The target is annotated as bacterial molybdopterin-guanine dinucleotide biosynthesis protein A; the sequence shown may be one domain of it. This enzyme attaches a guanine nucleotide to the molybdenum cofactor.

Target sequence: MDRDVVDVTRTGEYRLRLKFQDGTVGELDFAGFLSFSGVFAPLKDPAEFAKVRVDPELGTVVWPNGADLDPYVLYSRVTGAPLPGQA

The site combines greasy surface (V39, F40, L58, P71, Y72, L83, P84) with acidic residues (D2, D4, D68, D70). The binder is a 76-residue helical minibinder.

Starting binder sequence: QSEEERYLELLKKDVKLGVEKLASMPNVKKKFLYKLFAEMSPEDRKIFVKEAKKNKKLKRLVFAGLGSGFYNVYAQ

This is the structural model for those sequences.
Amino acid sequence: MDRDVVDVTRTGEYRLRLKFQDGTVGELDFAGFLSFSGVFAPLKDPAEFAKVRVDPELGTVVWPNGADLDPYVLYSRVTGAPLPGQA
Amino acid sequence: QSEEERYLELLKKDVKLGVEKLASMPNVKKKFLYKLFAEMSPEDRKIFVKEAKKNKKLKRLVFAGLGSGFYNVYAQ
């Protein structure tokens, strides 16, 4: 089942509100969620983190440096539902 | 009888063979990888990442930003 992100709003320094294609909405604080290593290291700068956008072809959030997040993981974190392979 | 469904069944049976098959496929889409990882058990994801790092094409997926899904899988 697809878990496309269709909208993103920055609600804090590292906080994002996400809307999914099924109408689910939730917020995550990425300061505790991401380690900010590798491709995510530049995103520790709040100005770079703020450049987040939805990529409609991927169905998830992306940053200009090519970083992205797995929409199934985002959905699981927002809803508390396990990933399909864990159920 | 989709090719994606067949691939998922192969991967569930033998993760190493699934990785080898994936490495030989042209034009693997990143969106398909998200679905693939969502369907895998935590144990199979760990094996998948270990085997994928041995392949030059798939190793780039792990280290060049495409691997955000891999990172989140390890955090589970």

This is the first baseline. Its helix 3 supplies most of the interface: K30 pairs with target D68, K31 pairs with D4, Y34 lies on L58, T60, D70, P71 and Y72 and hydrogen-bonds to D68, and A38 sits against Y72 and P84. All complexes here are computer models, and the verdicts on binding are read from those models, not from experiments.

The first design carries K30E/E39S/M40A/L66A. It is expected to be a much weaker binder, so the baseline stays. In the baseline, K30 on helix 3 rests on target L58 and D68 and forms a salt bridge with D68; E39, M40 and L66 make only marginal contacts. The modelled pose of the new design is too uncertain to read contacts from. Placing a negative charge near D68 probably hurts, but four swaps arrive together and none can be singled out.

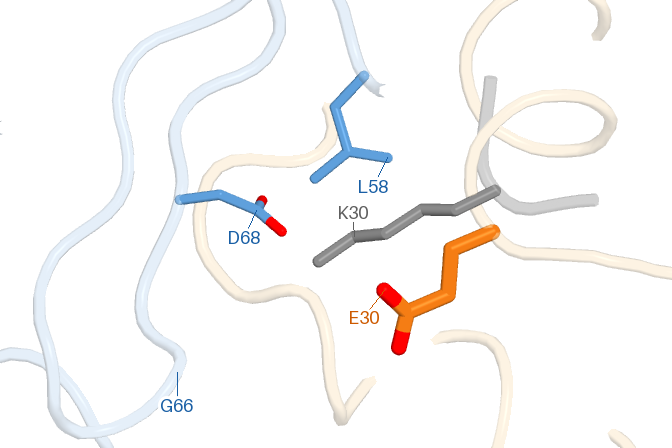
K30E laid onto the starting design's pose, with the old side chain in gray, the new one in orange and target residues L58, G66 and D68 in blue. Throughout, dashed lines are the polar contacts of just the one model drawn; some don't hold up in repeat predictions, and the text doesn't count them.

Next comes K21E/E39Y/P42D/G67D. The combination is predicted to boost binding and becomes the new baseline. On helix 3, E39 merely grazes target P84 and G85, whereas Y39 lies against M1 and P84. On helix 4, P42 gives up its packing on Q86 and D42 hydrogen-bonds to it instead. Positions 21 and 67 have no steady target contact before or after. The pose also shifts, and K35 gains a salt bridge with D2. The aromatic ring at 39 plausibly suits the greasy M1/P84 patch, though this design alone cannot separate its share.

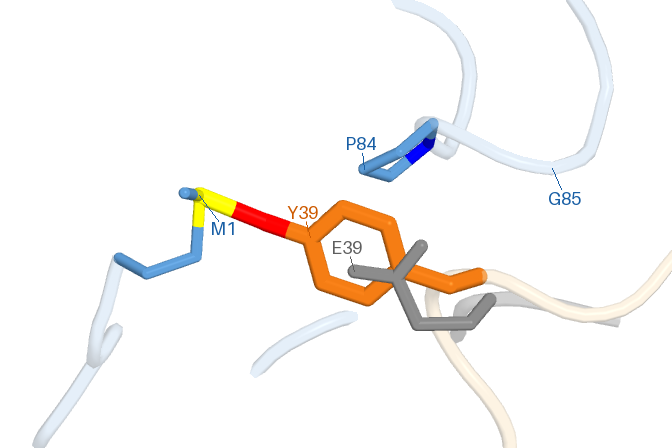
E39Y, with target residues M1, P84 and G85.

K35G is a single swap on helix 3. It is predicted to be deleterious, and the baseline is kept. K35 pairs with target D2 and packs against Y72; G35 only grazes Y72. Glycine has no side chain to offer either the charge or the reach, which likely accounts for the loss.

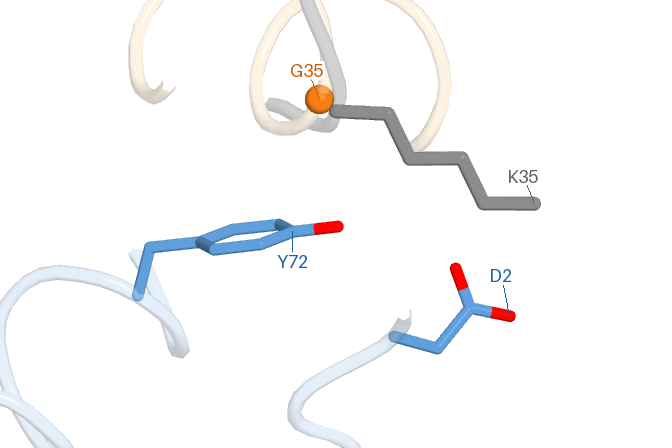
K35G, with target residues D2 and Y72.

Y39D revisits helix 3 position 39. The swap is expected to give a weaker binder, and Y39 stays. The tyrosine's packing on target M1 and P84 gives way to slight contact with P84 and G85, although neighbouring A38 now packs on P84. A small charged group is probably a poor substitute for an aromatic ring here. This single swap supports a real contribution from Y39 in the baseline.

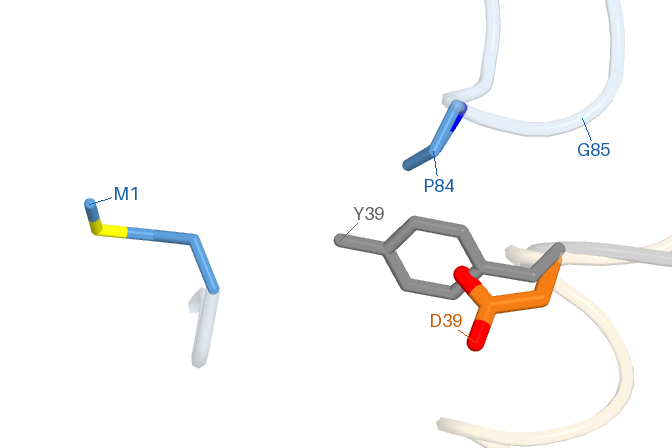
Y39D, with target residues M1, P84 and G85.

A38V enlarges a small residue on helix 3. Binding is predicted to diminish, so A38 remains. V38 still packs on target Y72, adds L83, and keeps the backbone-to-backbone hydrogen bond with G85; elsewhere F63 gains packing on V39. These contacts do not explain the drop. Crowding by the bulkier side chain is one possibility.

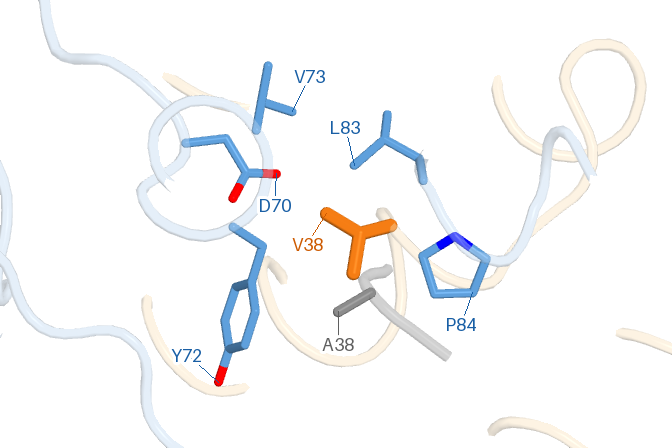
A38V, with target residues D70, Y72, V73, L83 and P84.

K30Q removes the charge at helix 3 position 30. It is predicted to be damaging, and the baseline does not change. Q30 still packs on target L58 but loses the salt bridge with D68, since a neutral side chain cannot make one. Binder K31 also loses its packing on L58, and binder Y74 its packing on target V73, while binder V73 gains contact with target R77. The missing charge pair is the likeliest cause.

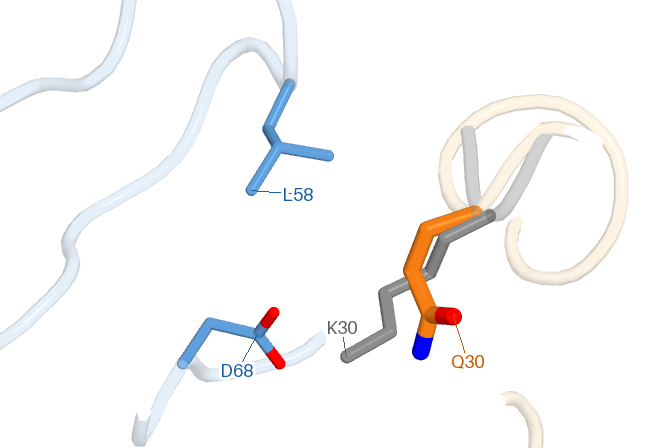
K30Q, with target residues L58 and D68.

A38R puts a long, positive side chain at position 38. The design is expected to be a far weaker binder and is not carried forward. R38 does reach a salt bridge with target D70 and still packs on Y72, and F63 gains V39, but the backbone hydrogen bond with G85 disappears. The new charge pair evidently does not make up for what is lost, perhaps because so large a side chain disturbs the helix's seat.

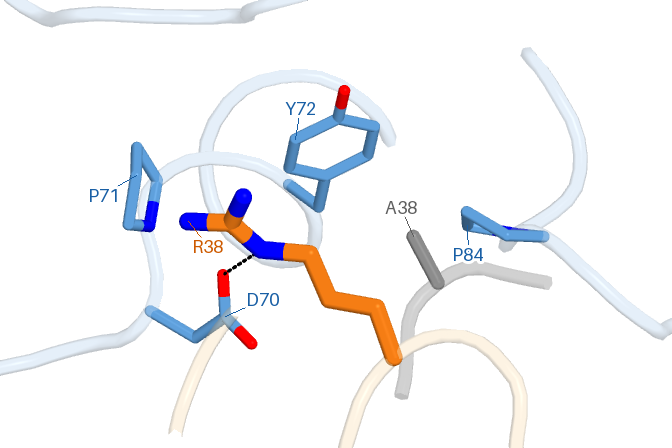
A38R, with target residues D70, P71, Y72 and P84.

A38L tries a greasy side chain at the same place. It too is predicted to be deleterious, though less severely than arginine, and A38 stays. L38 packs on target Y72 and P84 and retains the G85 backbone hydrogen bond; F63 gains V39 and G66, and A64 gains A67. More contacts accompany a worse result, so the contact list offers no explanation, though size is again a suspect.

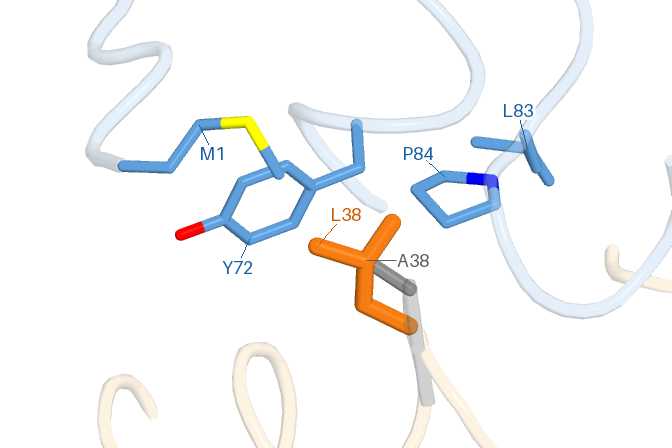
A38L, with target residues M1, Y72, L83 and P84.

Y34K replaces the central aromatic of helix 3. The swap is predicted to be severely damaging, and Y34 is retained. Y34 packs on target D70, P71 and Y72 and hydrogen-bonds to D68. K34 forms a salt bridge with D68 and packs on D70, but leaves P71 and Y72. The pose shifts, and S68 and Y74 lose their contacts with F40 and V73. Charge seems a poor trade for aromatic surface here.

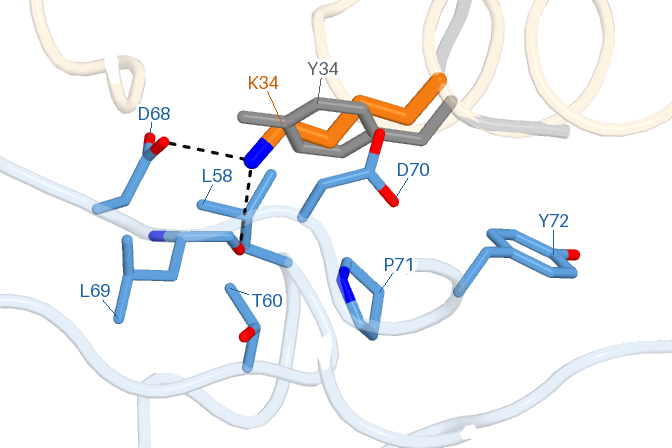
Y34K, with target residues L58, T60, D68, L69, D70, P71 and Y72.

K31Y/A38L/F70L/Y71T combines two helix 3 swaps with two in the C-terminal loop. Binding is predicted to diminish greatly, and the baseline stands. K31 normally pairs with target D4 and packs on L58, a charge that tyrosine cannot supply. F70 makes only slight contact with V73, and Y71 has no steady contact. The model gives no dependable view of the new interface. A38L is already unfavourable alone, but how the rest of the loss divides is unknown.

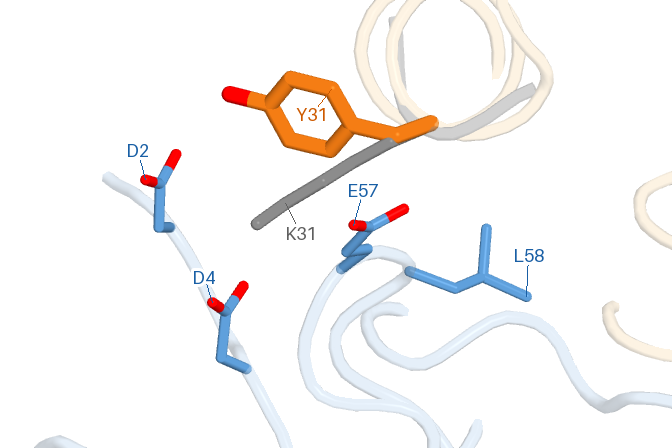
K31Y laid onto the baseline's pose, with target residues D2, D4, E57 and L58.

K35E reverses the charge at helix 3 position 35. It is expected to make a weaker binder, and K35 is kept. E35 still packs on target Y72, but its negative charge now lies close to that of D2, where lysine made a salt bridge. A38 gains P84 and Y71 gains a hydrogen bond to D70, while Y34 loses Y72, S68 loses F40 and Y74 loses V73. Repulsion from D2 is a reasonable explanation.

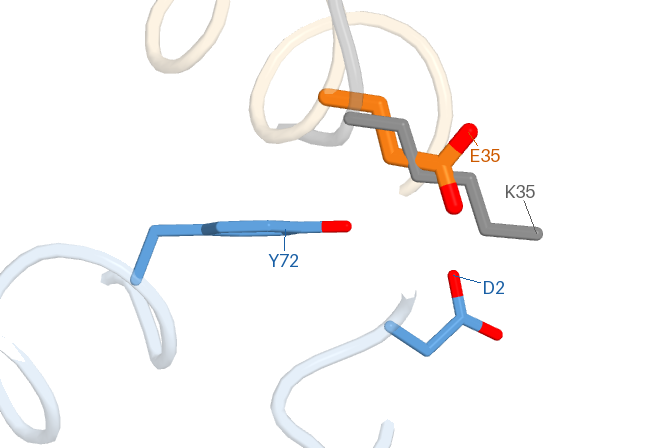
K35E, with target residues D2 and Y72.

D42E lengthens an acidic side chain on helix 4. The change is predicted to be neutral, and the baseline keeps D42. The hydrogen bond from D42 to target Q86 is gone, and E42 makes no steady contact. That bond therefore appears to contribute little.

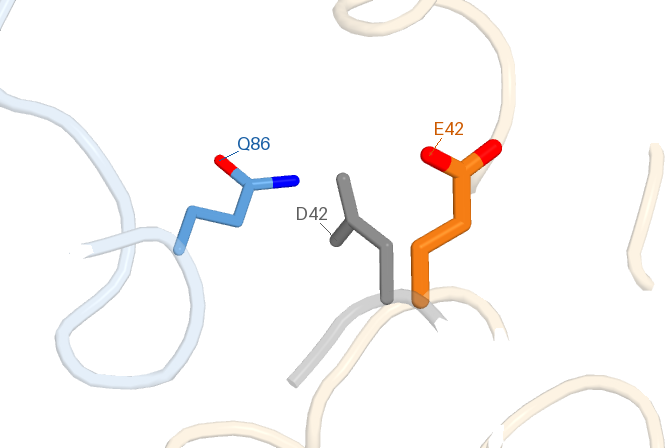
D42E, with target residue Q86.

K31S/Y34W/A38Q/R45H changes three helix 3 positions and one on helix 4. It is predicted to be highly deleterious, and nothing is carried forward. At stake are K31's salt bridge with target D4, Y34's aromatic packing and hydrogen bond to D68, A38's close fit on Y72, and R45's light touch on L83 and Q86. The new pose is not reliable enough to show what replaces them. Serine cannot keep the charge pair with D4, but the blame cannot be apportioned.

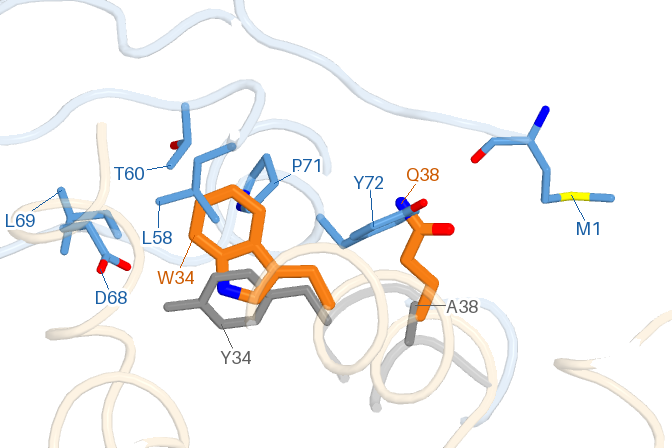
Y34W and A38Q laid onto the baseline's pose, with target residues M1, L58, T60, D68, L69, P71 and Y72.

K30R keeps the positive charge on helix 3 but changes its carrier. Even so, the swap is predicted to be unfavourable, and K30 stays. R30 preserves the salt bridge with target D68 but loses the packing on L58. K30Q showed the reverse, keeping L58 and losing the charge pair. Lysine probably does well because it satisfies both.

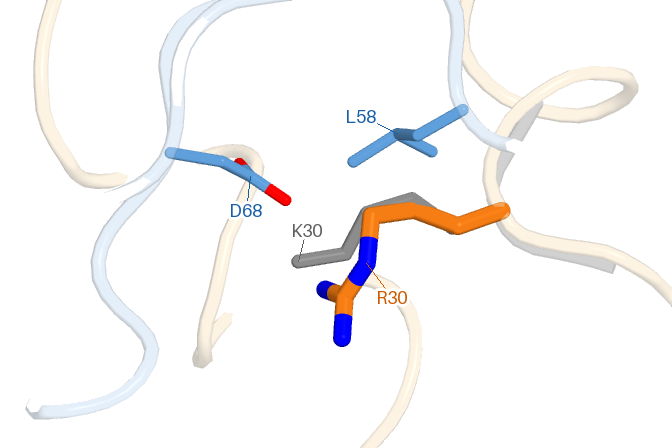
K30R, with target residues L58 and D68.

A64G trims a loop residue after helix 4. This swap is predicted to be advantageous and is adopted into the baseline. A64 only brushes target V39, G66 and D68, and G64 does much the same with V39, F40 and D68. The change shows next door: F63 packs on V39, and the backbone of G65 hydrogen-bonds to D68. Glycine's small size and flexibility may let the loop settle closer.

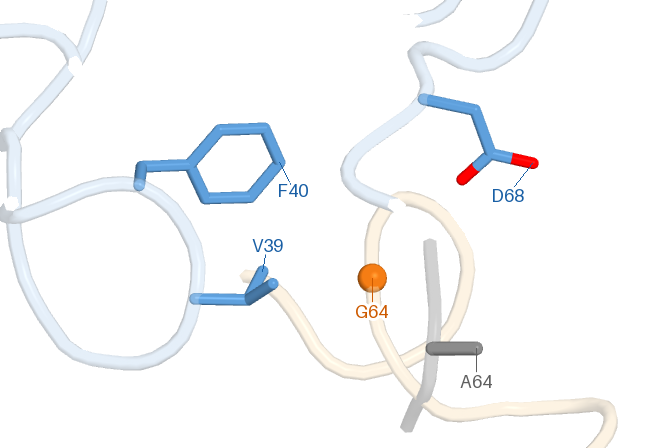
A64G, with target residues V39, F40 and D68.

F63H alters the neighbouring loop residue. It is predicted to be tolerated, with no real gain or loss, and F63 remains. Both side chains pack on target V39. Histidine is also a flat ring, which may be enough for this contact.

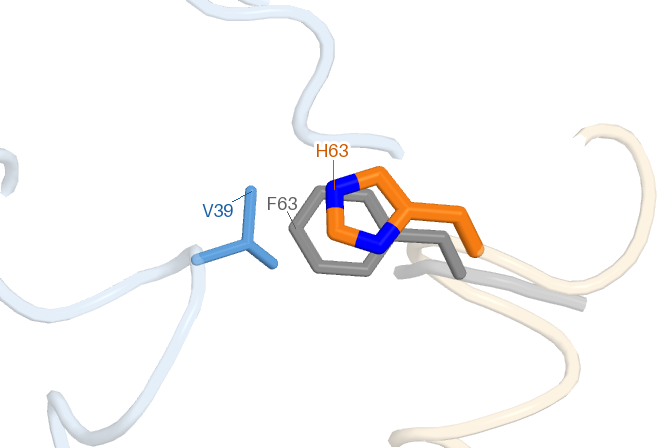
F63H, with target residue V39.

Y34F removes just the hydroxyl from the central ring of helix 3. The design is expected to be a stronger binder and becomes the baseline. F34 gives up the hydrogen bond to target D68, keeps L58, D70, P71 and Y72, and adds L69. In the loop, F70 leaves L69 and D70 for S37 and G38 and gains a backbone hydrogen bond with S35. A purely greasy ring probably suits this pocket better than one carrying a polar group.

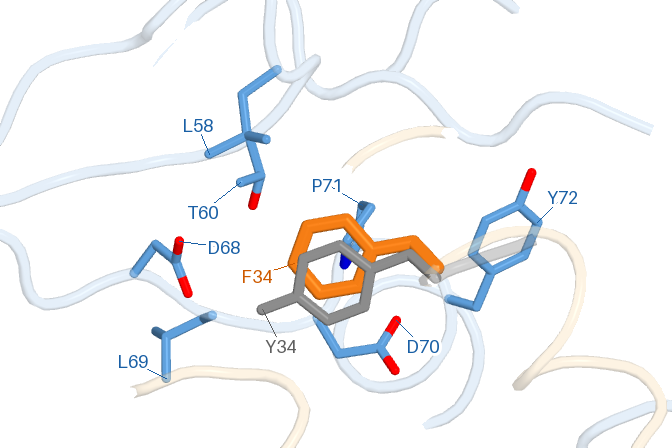
Y34F, with target residues L58, T60, D68, L69, D70, P71 and Y72.

F34I/G64S/F70R/N72L alters helix 3 and three loop positions. It is predicted to be heavily damaging, and the baseline is unchanged. I34 keeps target L58, P71 and Y72 but loses L69 and D70. S64 still only brushes the target. R70 gives up F70's packing on S37, G38, V39 and F40 and its backbone hydrogen bonds with S35. L72 loses N72's packing on F33 and S35, its backbone hydrogen bond with F33, and its side-chain hydrogen bond to the backbone of L34. Much of the loop's grip disappears at once, which likely matters, but no single swap can be held responsible.

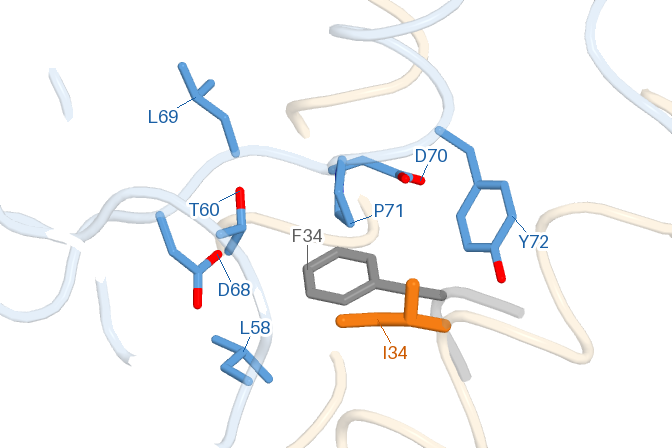
F34I, with target residues L58, T60, D68, L69, D70, P71 and Y72.

The best design overall is therefore the one reached with Y34F. It differs from the start by K21E/Y34F/E39Y/P42D/A64G/G67D and is predicted to bind far more strongly than the starting design.

Best binder sequence: QSEEERYLELLKKDVKLGVEELASMPNVKKKFLFKLFAYMSDEDRKIFVKEAKKNKKLKRLVFGGLDSGFYNVYAQ

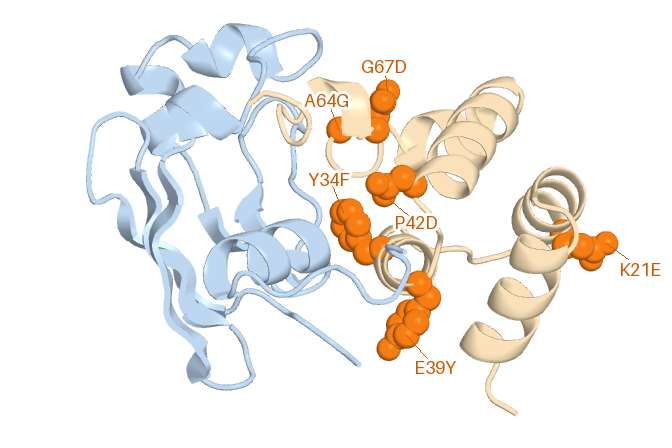
The whole complex, with the target in pale blue, the binder in pale orange and the side chains that differ from the start as orange spheres.

Taken together, the predictions favor a binder whose helix 3 presents both positive charge and greasy surface. Position 30 wants lysine, which pairs with target D68 and covers L58; glutamine and arginine each keep only one of those contacts. Position 35 also wants lysine, for D2 and Y72, and neither glycine nor glutamate serves. K31 pairs with D4 and is probably worth keeping, though it was changed only alongside other residues.

Position 34 wants an aromatic, greasy side chain over L58, L69, P71 and Y72. Phenylalanine is favored over tyrosine, and lysine is strongly disfavored; tryptophan and isoleucine appear only in mixed designs, so their own effects are open. Position 39 favors tyrosine over aspartate, against M1 and P84. Position 38 should stay alanine: valine, leucine and arginine are all predicted to weaken binding, even when they add contacts.

In the loop, glycine is favored over alanine at 64, and a flat ring at 63 is enough to cover V39. F70 and N72 hold the F33 to F40 stretch in the best model, so keeping them is prudent but not proven. Position 42 accepts either acidic residue. The things to avoid are negative charge near D2, extra bulk at 38, and giving up greasy contact at 34 for a new salt bridge.